User: The target is large ribosomal subunit protein bL28: MSRVCEITGKSPMTGNNVSHSQRHTKRRFLPNLQEKSMFSETLNRMVSLRLSTNAMRTIDKFGGFDAFMLNVKNRNTETFSTAAKRLRKLVIKKSSEEN

The starting design is an antibody Fv: VH: QVQLQQSGPRLVRPSQTLSLTCAISGDSITSRYSFWSWIRQSPSRGLEWLGRTLVRGRRIDDYAVSVKSRITVNPDTSRNQFTLQLNSVTPEDTALYYCARSEATISMPAFVFEYWGQGTLVTVSS VL: QSALTQPASVSGSPGQSITISCTGTSSDVGRLDYVSWYQQHPDKAPKVLLYEVNTRASGVSSRFSGSKSGNTASLTISGLQAEDQADYHCSSVDDDFLLVFGGGTKLTVL

Structure prediction before any mutation:
């Protein structure tokens, strides 16, 4: 079963280029991906997704999980996992009920 | 409501450090969803975003590539203010400097600046 | 040099519609969905008009509208008024989601 980033759809092996340096002398570990727990104020609970470092930085630049899910454009969600798409739908639904 | 008041020197010598302060009223620098930025403006370059800080359990900083080696944006939670420090300035750093706030909300991403300071014209000259 | 290209100046007469363009590069094409527009009168800080291409900020007249086609976003001001004479700036993000601005456009109302 492939491990992929639930936001970008990329795996460490797919996006993991070996540089021309001494990479074979360094320990390599799988985790360009980490299980990231984030508090959703909209859902009032912790949510967890498997994310690359790049995806985590992107979420931070949007201002957190809820802001990211509400402000990322639909066409940029094509790479989301089933779980990430479900969480986004829940955040959108819950935020519209508070209006 | 939210007001940003700038202070700092208006003349800085080349190779020195430019330091500006932005005092915040009507909000807290520790607001979980507020990013605190410095933006400058010159006739030749227009508006140029320099960097930002967010204080949210931990500090998250982003800097423009053009100044990343020379810039620091520091929050000061005890005084409810944040500072710009730009090292090794040259005459090309002469500009009108603004501090600004952006806030991530359900309807607005943190890429939008709704509140700006009054501006500080800084001249870098011998 | 600005990451986003705007015309240096645009002019129009009261009552006309005018359009100001903001053209990005291939590195920020998908990021042009995060385009914001700012109005700046002389000696004042910029004021946000639009964000996310076409969403009006609170209190902004419906005379201001935005659109995007390909690598170009546009600000349209309909029913031009004397107080619309100002500088107009677009902003977006690059492929690392760092903020970038256009060079600015001076609008003259004749």
């Amino acid at each position: 079963m492939s491990r992929v980033c639930e936001i970008t759809g990329k795996s460490p092996m797919t996006g993991n280029n070996v540089s021309h340096s001494q990479r074979h002398t360094k320990r390599r570990f799988l985790p360009n991906l980490q299980e990231k727990s984030m508090f959703s104020e909209t859902l009032n609970r912790m949510v967890s997704l498997r994310l690359s470092t790049n995806a985590m930085r992107t979420i931070d630049k949007f201002g957190g999980f809820d802001a990211f899910m509400l402000n990322v454009k639909n066409r940029n969600t094509e790479t989301f996992s089933t779980a990430a798409k479900r969480l986004r739908k829940l955040v959108i639904k819950k935020s519209s009920e508070e209006n | 409501q939210v007001q940003l008041q700038q202070s700092g020197p208006r003349l800085v010598r080349p190779s020195q450090t430019l330091s500006l302060t932005c005092a915040i009223s009507g909000d807290s620098i520790t607001s979980r969803y507020s990013f605190w930025s410095w933006i400058r403006q010159s006739p030749s370059r227009g508006l140029e975003w320099l960097g930002r800080t967010l204080v949210r359990g931990r500090r998250i900083d982003d800097y423009a590539v053009s100044v990343k080696s020379r810039i620091t944006v520091n929050p000061d939670t005890s005084r409810n203010q944040f500072t710009l420090q730009l090292n090794s300035v040259t005459p090309e750093d002469t500009a009108l400097y603004y501090c600004a706030r952006s806030e991530a909300t359900i309807s607005m991403p943190a890429f939008v600046f709704e509140y700006w300071g009054q501006g500080t014209l800084v001249t870098v000259s011998s | 040099q600005s990451a986003l290209t705007q015309p240096a100046s645009v002019s129009g007469s009261p009552g006309q519609s005018i359009t100001i363009s903001c053209t990005g590069t291939s590195s920020d094409v998908g990021r042009l969905d995060y385009v914001s527009w700012y109005q700046q009168h002389p000696d004042k800080a910029p004021k946000v008009l639009l964000y996310e291409v076409n969403t009006r900020a609170s209190g902004v007249s419906s005379r201001f509208s935005g659109s995007k086609s390909g690598n170009t976003a546009s600000l349209t001001i309909s029913g031009l008024q004397a107080e619309d004479q100002a500088d107009y700036h677009c902003s977006s993000v690059d492929d690392d989601f760092l903020l970038v601005f256009g060079g600015g456009t001076k609008l003259t109302v004749l």

How does it sit on the target?

Expert: The structures here are computed, and every change in binding is a prediction, not a measurement. HC and LC mark the binder's heavy and light chains, each numbered sequentially rather than by an antibody scheme.

HC F111, LC Y34 and LC F97 gather around target F62, with HC F35 against the neighbouring G63. HC R52 and LC D96 hydrogen-bond to target K61, while HC CDR3 reaches target L70, N71 and S95. Salt bridges join HC R32 to target E41, HC R58 to target D60, LC E52 to target K73 and LC D33 to target R75.

Each trial mutates the incumbent, the best design so far, and is compared with it.

User: What does LC Y34->R do?

Expert: LC Y34, in CDR1, rests against target F62. The mutant is predicted to bind worse. It cannot be placed reliably, but a charged, flexible side chain is plausibly a poor partner for a phenyl ring.

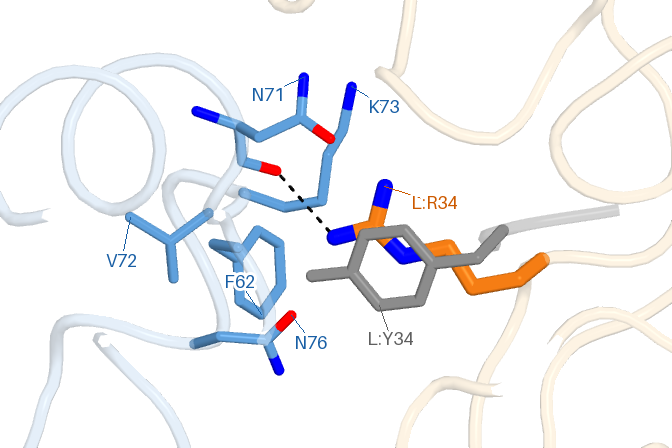
LC Y34->R near target F62, N71 and K73, with the old side chain gray, the new one orange and target residues blue. These views use one predicted model apiece and draw its polar contacts as dashes; the discussion ignores those that don't recur across predictions.

User: And HC R52->V + I60->Y?

Expert: In CDR2, HC R52 hydrogen-bonds to the backbone of target K61, and HC I60 lies against target D60. The pair underperforms in silico, and its pose is uncertain. Valine cannot supply that hydrogen bond, though either mutation could be responsible.

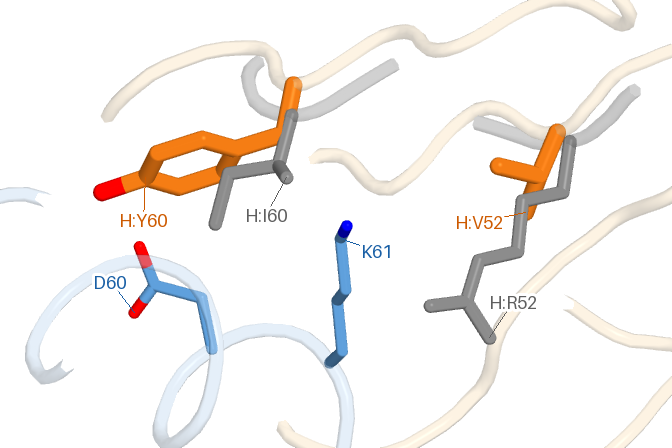
HC R52->V + I60->Y laid onto the earlier pose, beside target D60 and K61.

User: What about HC L54->K?

Expert: HC L54, also in CDR2, has no lasting target contact. The mutant is a better predicted binder and becomes the incumbent. The lysine meets target G63 and hydrogen-bonds to its backbone, as HC R56 stops doing so. HC R32 gains a salt bridge to target E98, and HC Y33 gains contacts with target T42 and D66. A long hydrogen-bond donor probably suits this exposed backbone better than leucine.

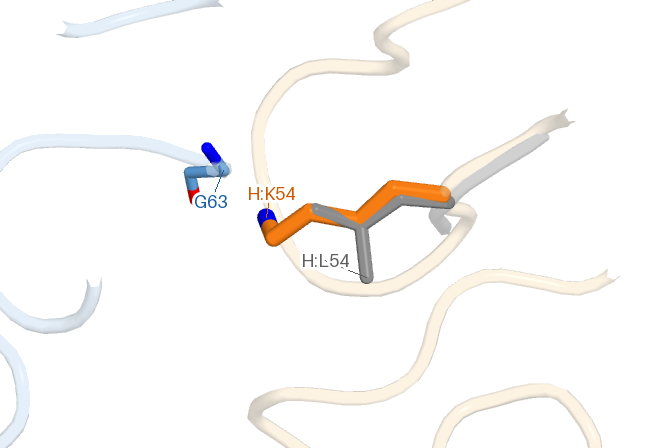
HC L54->K beside target G63, with the old binder laid onto the new pose.

User: How does HC R32->N + F111->K fare?

Expert: HC R32 in CDR1 touches target E41 and pairs with E98; HC F111 in CDR3 contacts target F62. Predicted binding is far worse. The pose shifts, the asparagine only grazes the target and the lysine finds no stable partner. Losing both charge pairing and aromatic packing is the likely cause.

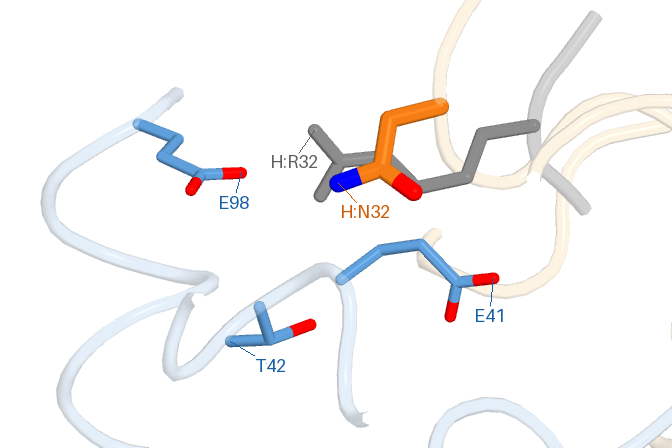
HC R32->N with target E41, T42 and E98.

User: What happens with HC Y33->F + LC D96->G?

Expert: HC Y33 hydrogen-bonds to target T42 and covers D66, A67 and L70; LC D96 bonds through its backbone to target K61. Predicted binding is about level, so the incumbent stays. Phenylalanine keeps the packing, glycine just brushes target K61, and HC R32 picks up target T42 and D66. The ring may matter more than its hydroxyl.

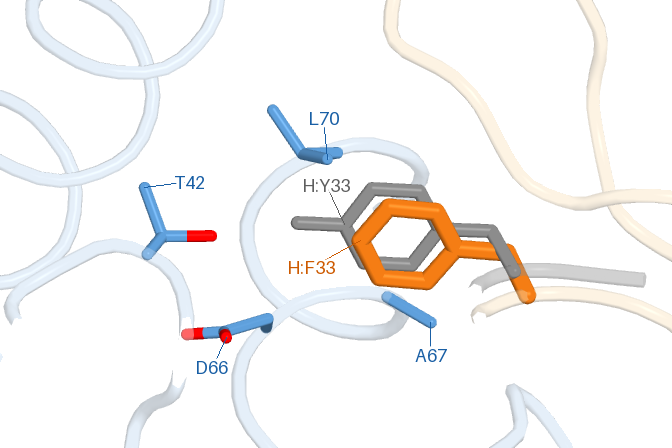
HC Y33->F with target T42, D66, A67 and L70.

User: And HC R56->W + P109->L?

Expert: HC R56 in CDR2 forms a salt bridge with target E41, and HC P109 in CDR3 sits against target N71. This variant underperforms badly in silico, with no dependable pose. The missing charge or a less constrained loop could explain it.

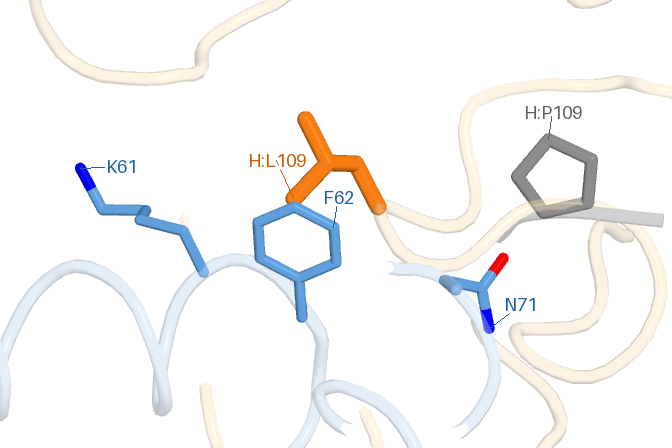
HC P109->L laid onto the earlier pose, near target K61, F62 and N71.

User: What about HC K54->A + F111->Y?

Expert: HC K54 bonds to the backbone of target G63, while HC F111 meets target F62. The result is a far poorer predicted binder whose placement is unresolved. Alanine removes a donor, and tyrosine may push a hydroxyl into nonpolar surroundings, but their effects cannot be separated.

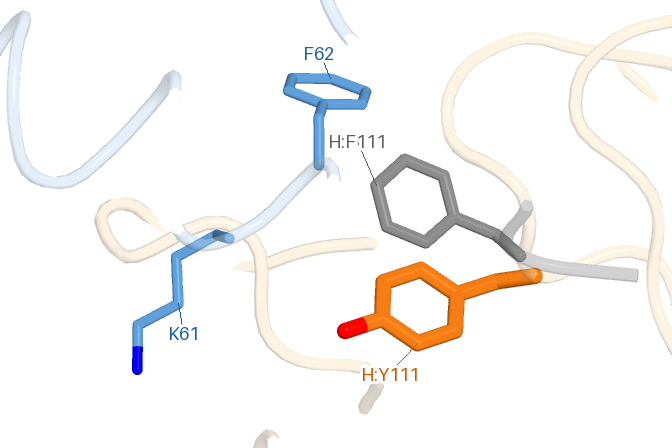
HC F111->Y with target K61 and F62.

User: How about HC R56->K + P109->A?

Expert: The old residues again contact target E41 and N71, respectively. This pair is predicted to bind far worse, and no trustworthy pose emerges. Keeping the positive charge does not save it, suggesting that arginine's particular geometry, proline's rigidity or both matter.

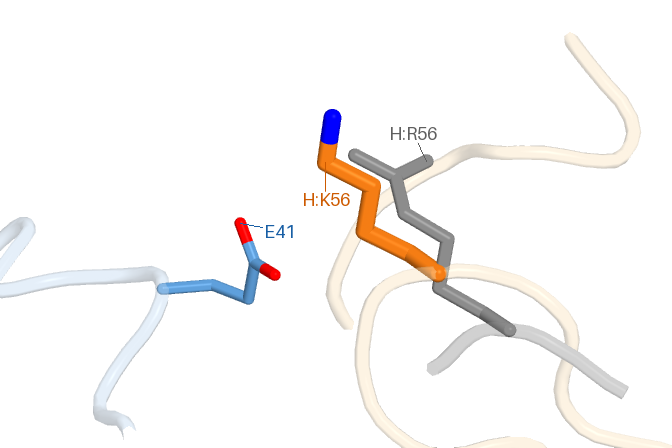
HC R56->K with target E41.

User: What does LC Y34->N + F97->K do?

Expert: LC Y34 touches target F62 and bonds to the N71 backbone; LC F97, in CDR3, lies across target T58, K61 and F62. The variant underperforms in silico. Neither replacement holds a contact, although LC D95 gains a salt bridge to target K61. That apparently cannot replace the aromatic cover over target F62.

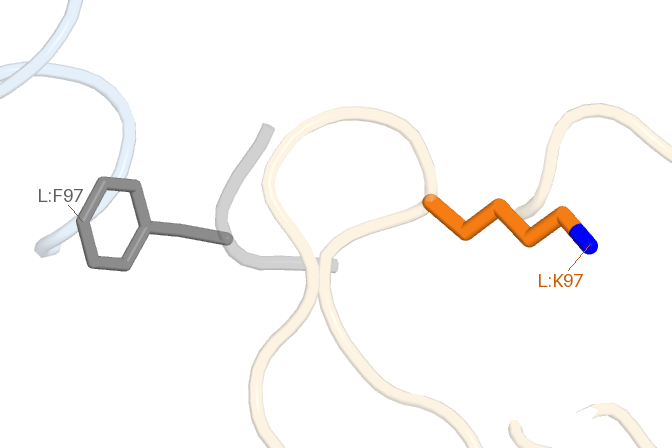
LC F97->K, with the old binder laid onto the new pose and no target residue near enough to draw.

User: And HC R52->W + I60->R?

Expert: HC R52 bonds to the target K61 backbone, and HC I60 touches target D60 and G63. Predicted binding falls steeply, leaving no reliable model of the contacts. Like valine, tryptophan may fail to reproduce arginine's reach and hydrogen bonding, but this trial alone cannot assign blame.

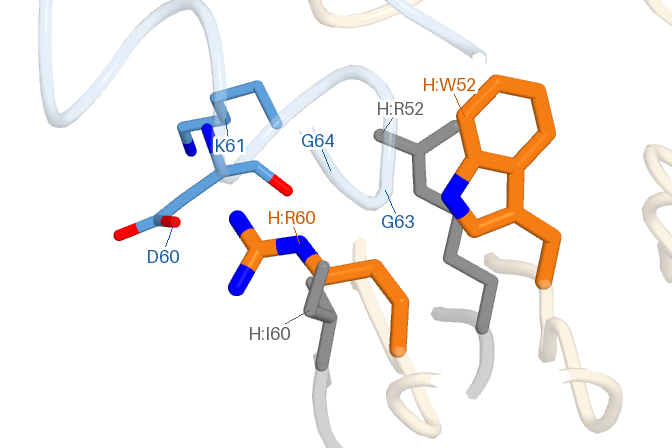
HC R52->W + I60->R with target D60, K61, G63 and G64.

User: What about HC R58->L?

Expert: HC R58, in CDR2, pairs with target D60. The mutant is a poorer predicted binder. Leucine makes no persistent contact, and the bond from LC D96 to target K61 also goes. The acidic side chain seems to want its positive partner.

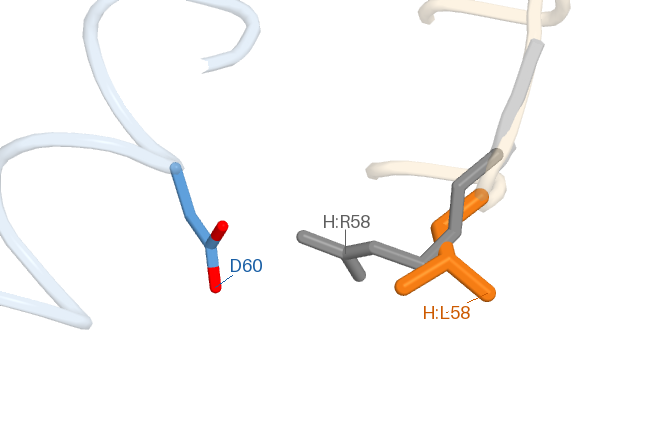
HC R58->L with target D60.

User: And HC I60->R alone?

Expert: The isoleucine rests on target D60 and G63. Arginine is predicted to bind worse. It nevertheless forms a salt bridge with target D60 and bonds to the G63 backbone, while LC D96 loses its bond to target K61. These contacts do not readily explain the decline. The steeper fall with HC R52->W included suggests that mutation does additional harm.

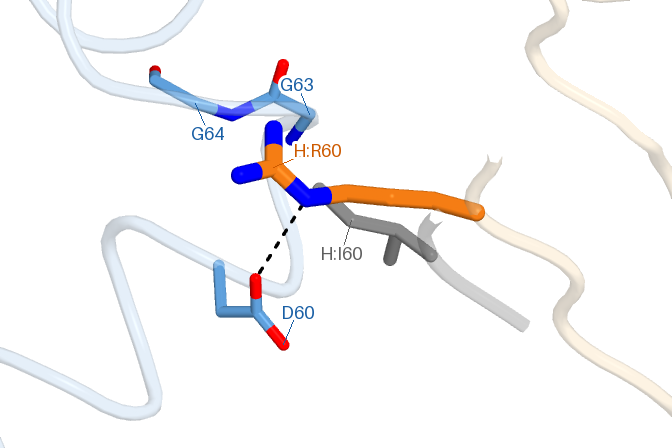
HC I60->R with target D60, G63 and G64.

User: How does HC F35->W + A104->V fare?

Expert: HC F35 in CDR1 contacts target F62 and G63, and HC A104 in CDR3 touches target A67. The pair outperforms the incumbent in silico and is carried forward. Tryptophan keeps the same partners and valine extends to target N71, although HC K54 and LC D96 lose their hydrogen bonds. Larger nonpolar side chains probably fill the interface better, but neither earns separate credit.

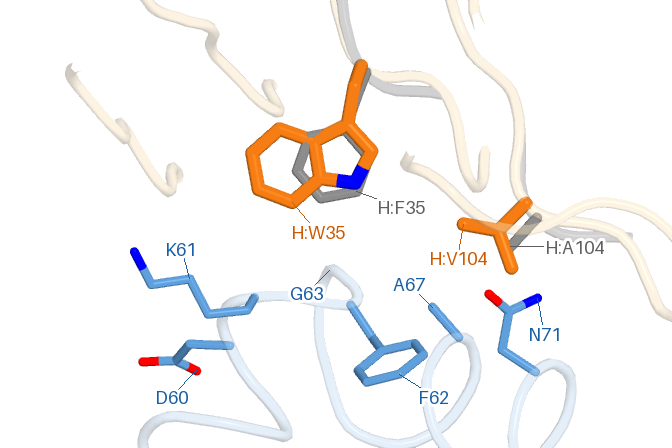
HC F35->W + A104->V with target F62, G63, A67 and N71.

User: What happens with HC R32->K?

Expert: HC R32 now bridges to both target E41 and E98. The mutant performs comparably in silico and is not kept. Lysine retains only the bridge to target E98, and LC D96 loses its pairing with target R57. A long, positive side chain may be enough here.

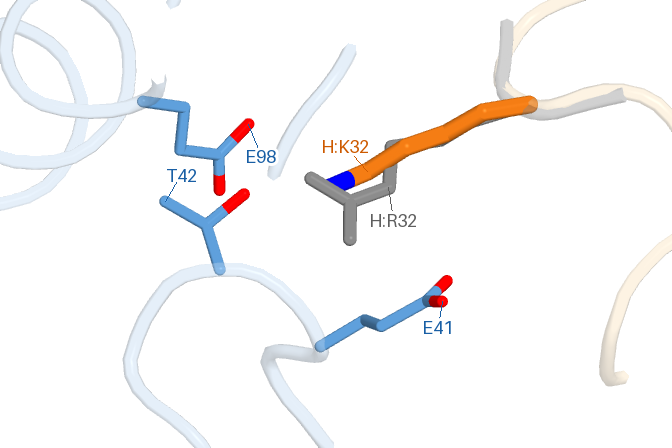
HC R32->K with target E41, T42 and E98.

User: And HC A110->P + LC V35->L?

Expert: HC A110, in CDR3, bonds through its backbone to target N71; LC V35, in CDR1, has no regular target contact. The variant is predicted to bind far better and becomes the incumbent. Proline settles against target F62, while the leucine stays out of contact. The backbones of HC I106 and S107 now bond to target K73, and HC W35 bonds to the target F62 backbone. Proline may hold the loop in a favorable shape, though an indirect contribution from leucine remains possible.

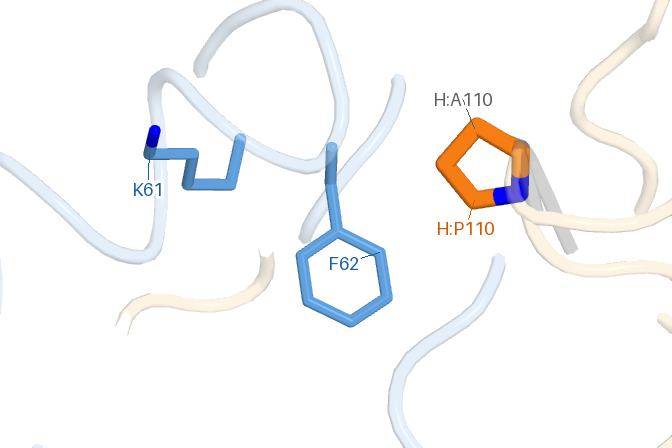
HC A110->P with target K61 and F62.

User: What about LC D96->Q?

Expert: LC D96, in CDR3, currently pairs with target R57. Predicted binding is essentially unchanged, and the incumbent stands. Glutamine merely skims target K61, so the salt bridge appears dispensable, consistent with the earlier tolerance of glycine.

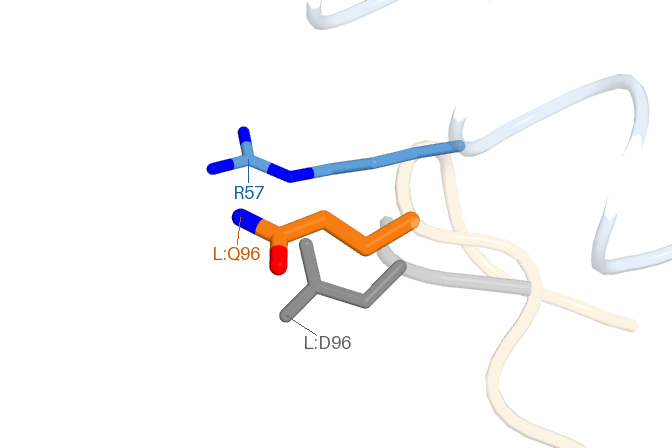
LC D96->Q with target R57.

User: What does HC W35->F + P110->A do?

Expert: Both old residues lie against target F62, and HC W35 also bonds to its backbone and touches target G63. The reversion is a far poorer predicted binder. Phenylalanine packs without that bond, alanine returns to target N71, and the HC CDR3 backbone bonds to target K73 vanish. HC V104 and LC L35 remain, so they seem insufficient without the tryptophan, the proline or both.

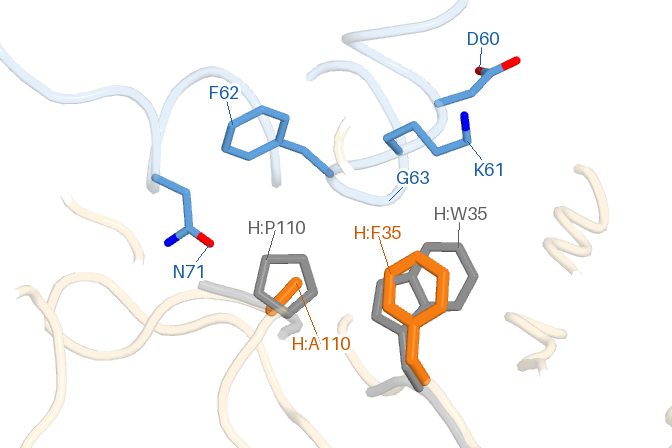
HC W35->F + P110->A with target F62, G63 and N71.

User: Which design comes out best overall?

Expert: The design carrying HC F35->W + L54->K + A104->V + A110->P + LC V35->L is predicted to bind far better than the start, with a confidently modelled interface.

Its sequence is: VH: QVQLQQSGPRLVRPSQTLSLTCAISGDSITSRYSWWSWIRQSPSRGLEWLGRTKVRGRRIDDYAVSVKSRITVNPDTSRNQFTLQLNSVTPEDTALYYCARSEVTISMPPFVFEYWGQGTLVTVSS VL: QSALTQPASVSGSPGQSITISCTGTSSDVGRLDYLSWYQQHPDKAPKVLLYEVNTRASGVSSRFSGSKSGNTASLTISGLQAEDQADYHCSSVDDDFLLVFGGGTKLTVL

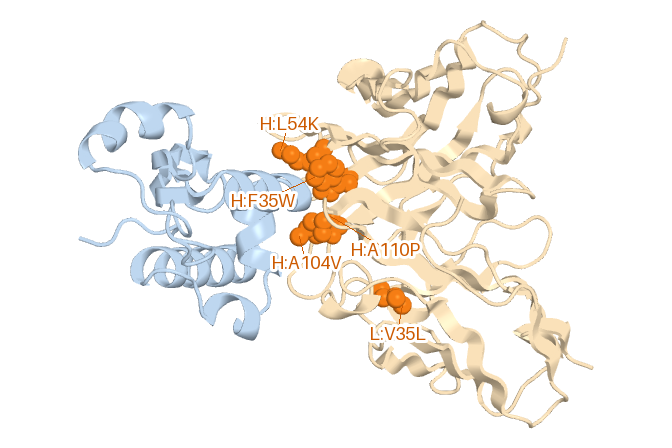
The whole final complex, with the target pale blue, the binder pale orange and side chains that differ from the start as orange spheres.

User: What does this target want from a binder?

Expert: The predictions favor a nonpolar enclosure for target F62, built from aromatic rings at HC 35, HC 111, LC 34 and LC 97, with proline at HC 110. Nearby, a ring at HC 33 and valine at HC 104 cover the helix around target A67.

They also favor hydrogen bonds to the target backbone from HC R52 and W35, lysine at HC 54 beside target G63, and an HC CDR3 that keeps P109 and presents its backbone to target N71 and K73. Positive side chains suit the target's acidic residues: arginine at HC 56 and 58, and arginine or lysine at HC 32. LC 96 appears tolerant. Many of these preferences rest on paired mutations, so individual roles remain inferences.

The predictions argue against polar or charged replacements around target F62, against removing the HC CDR2 arginines, and against trading HC I60 for arginine, even though that adds a salt bridge.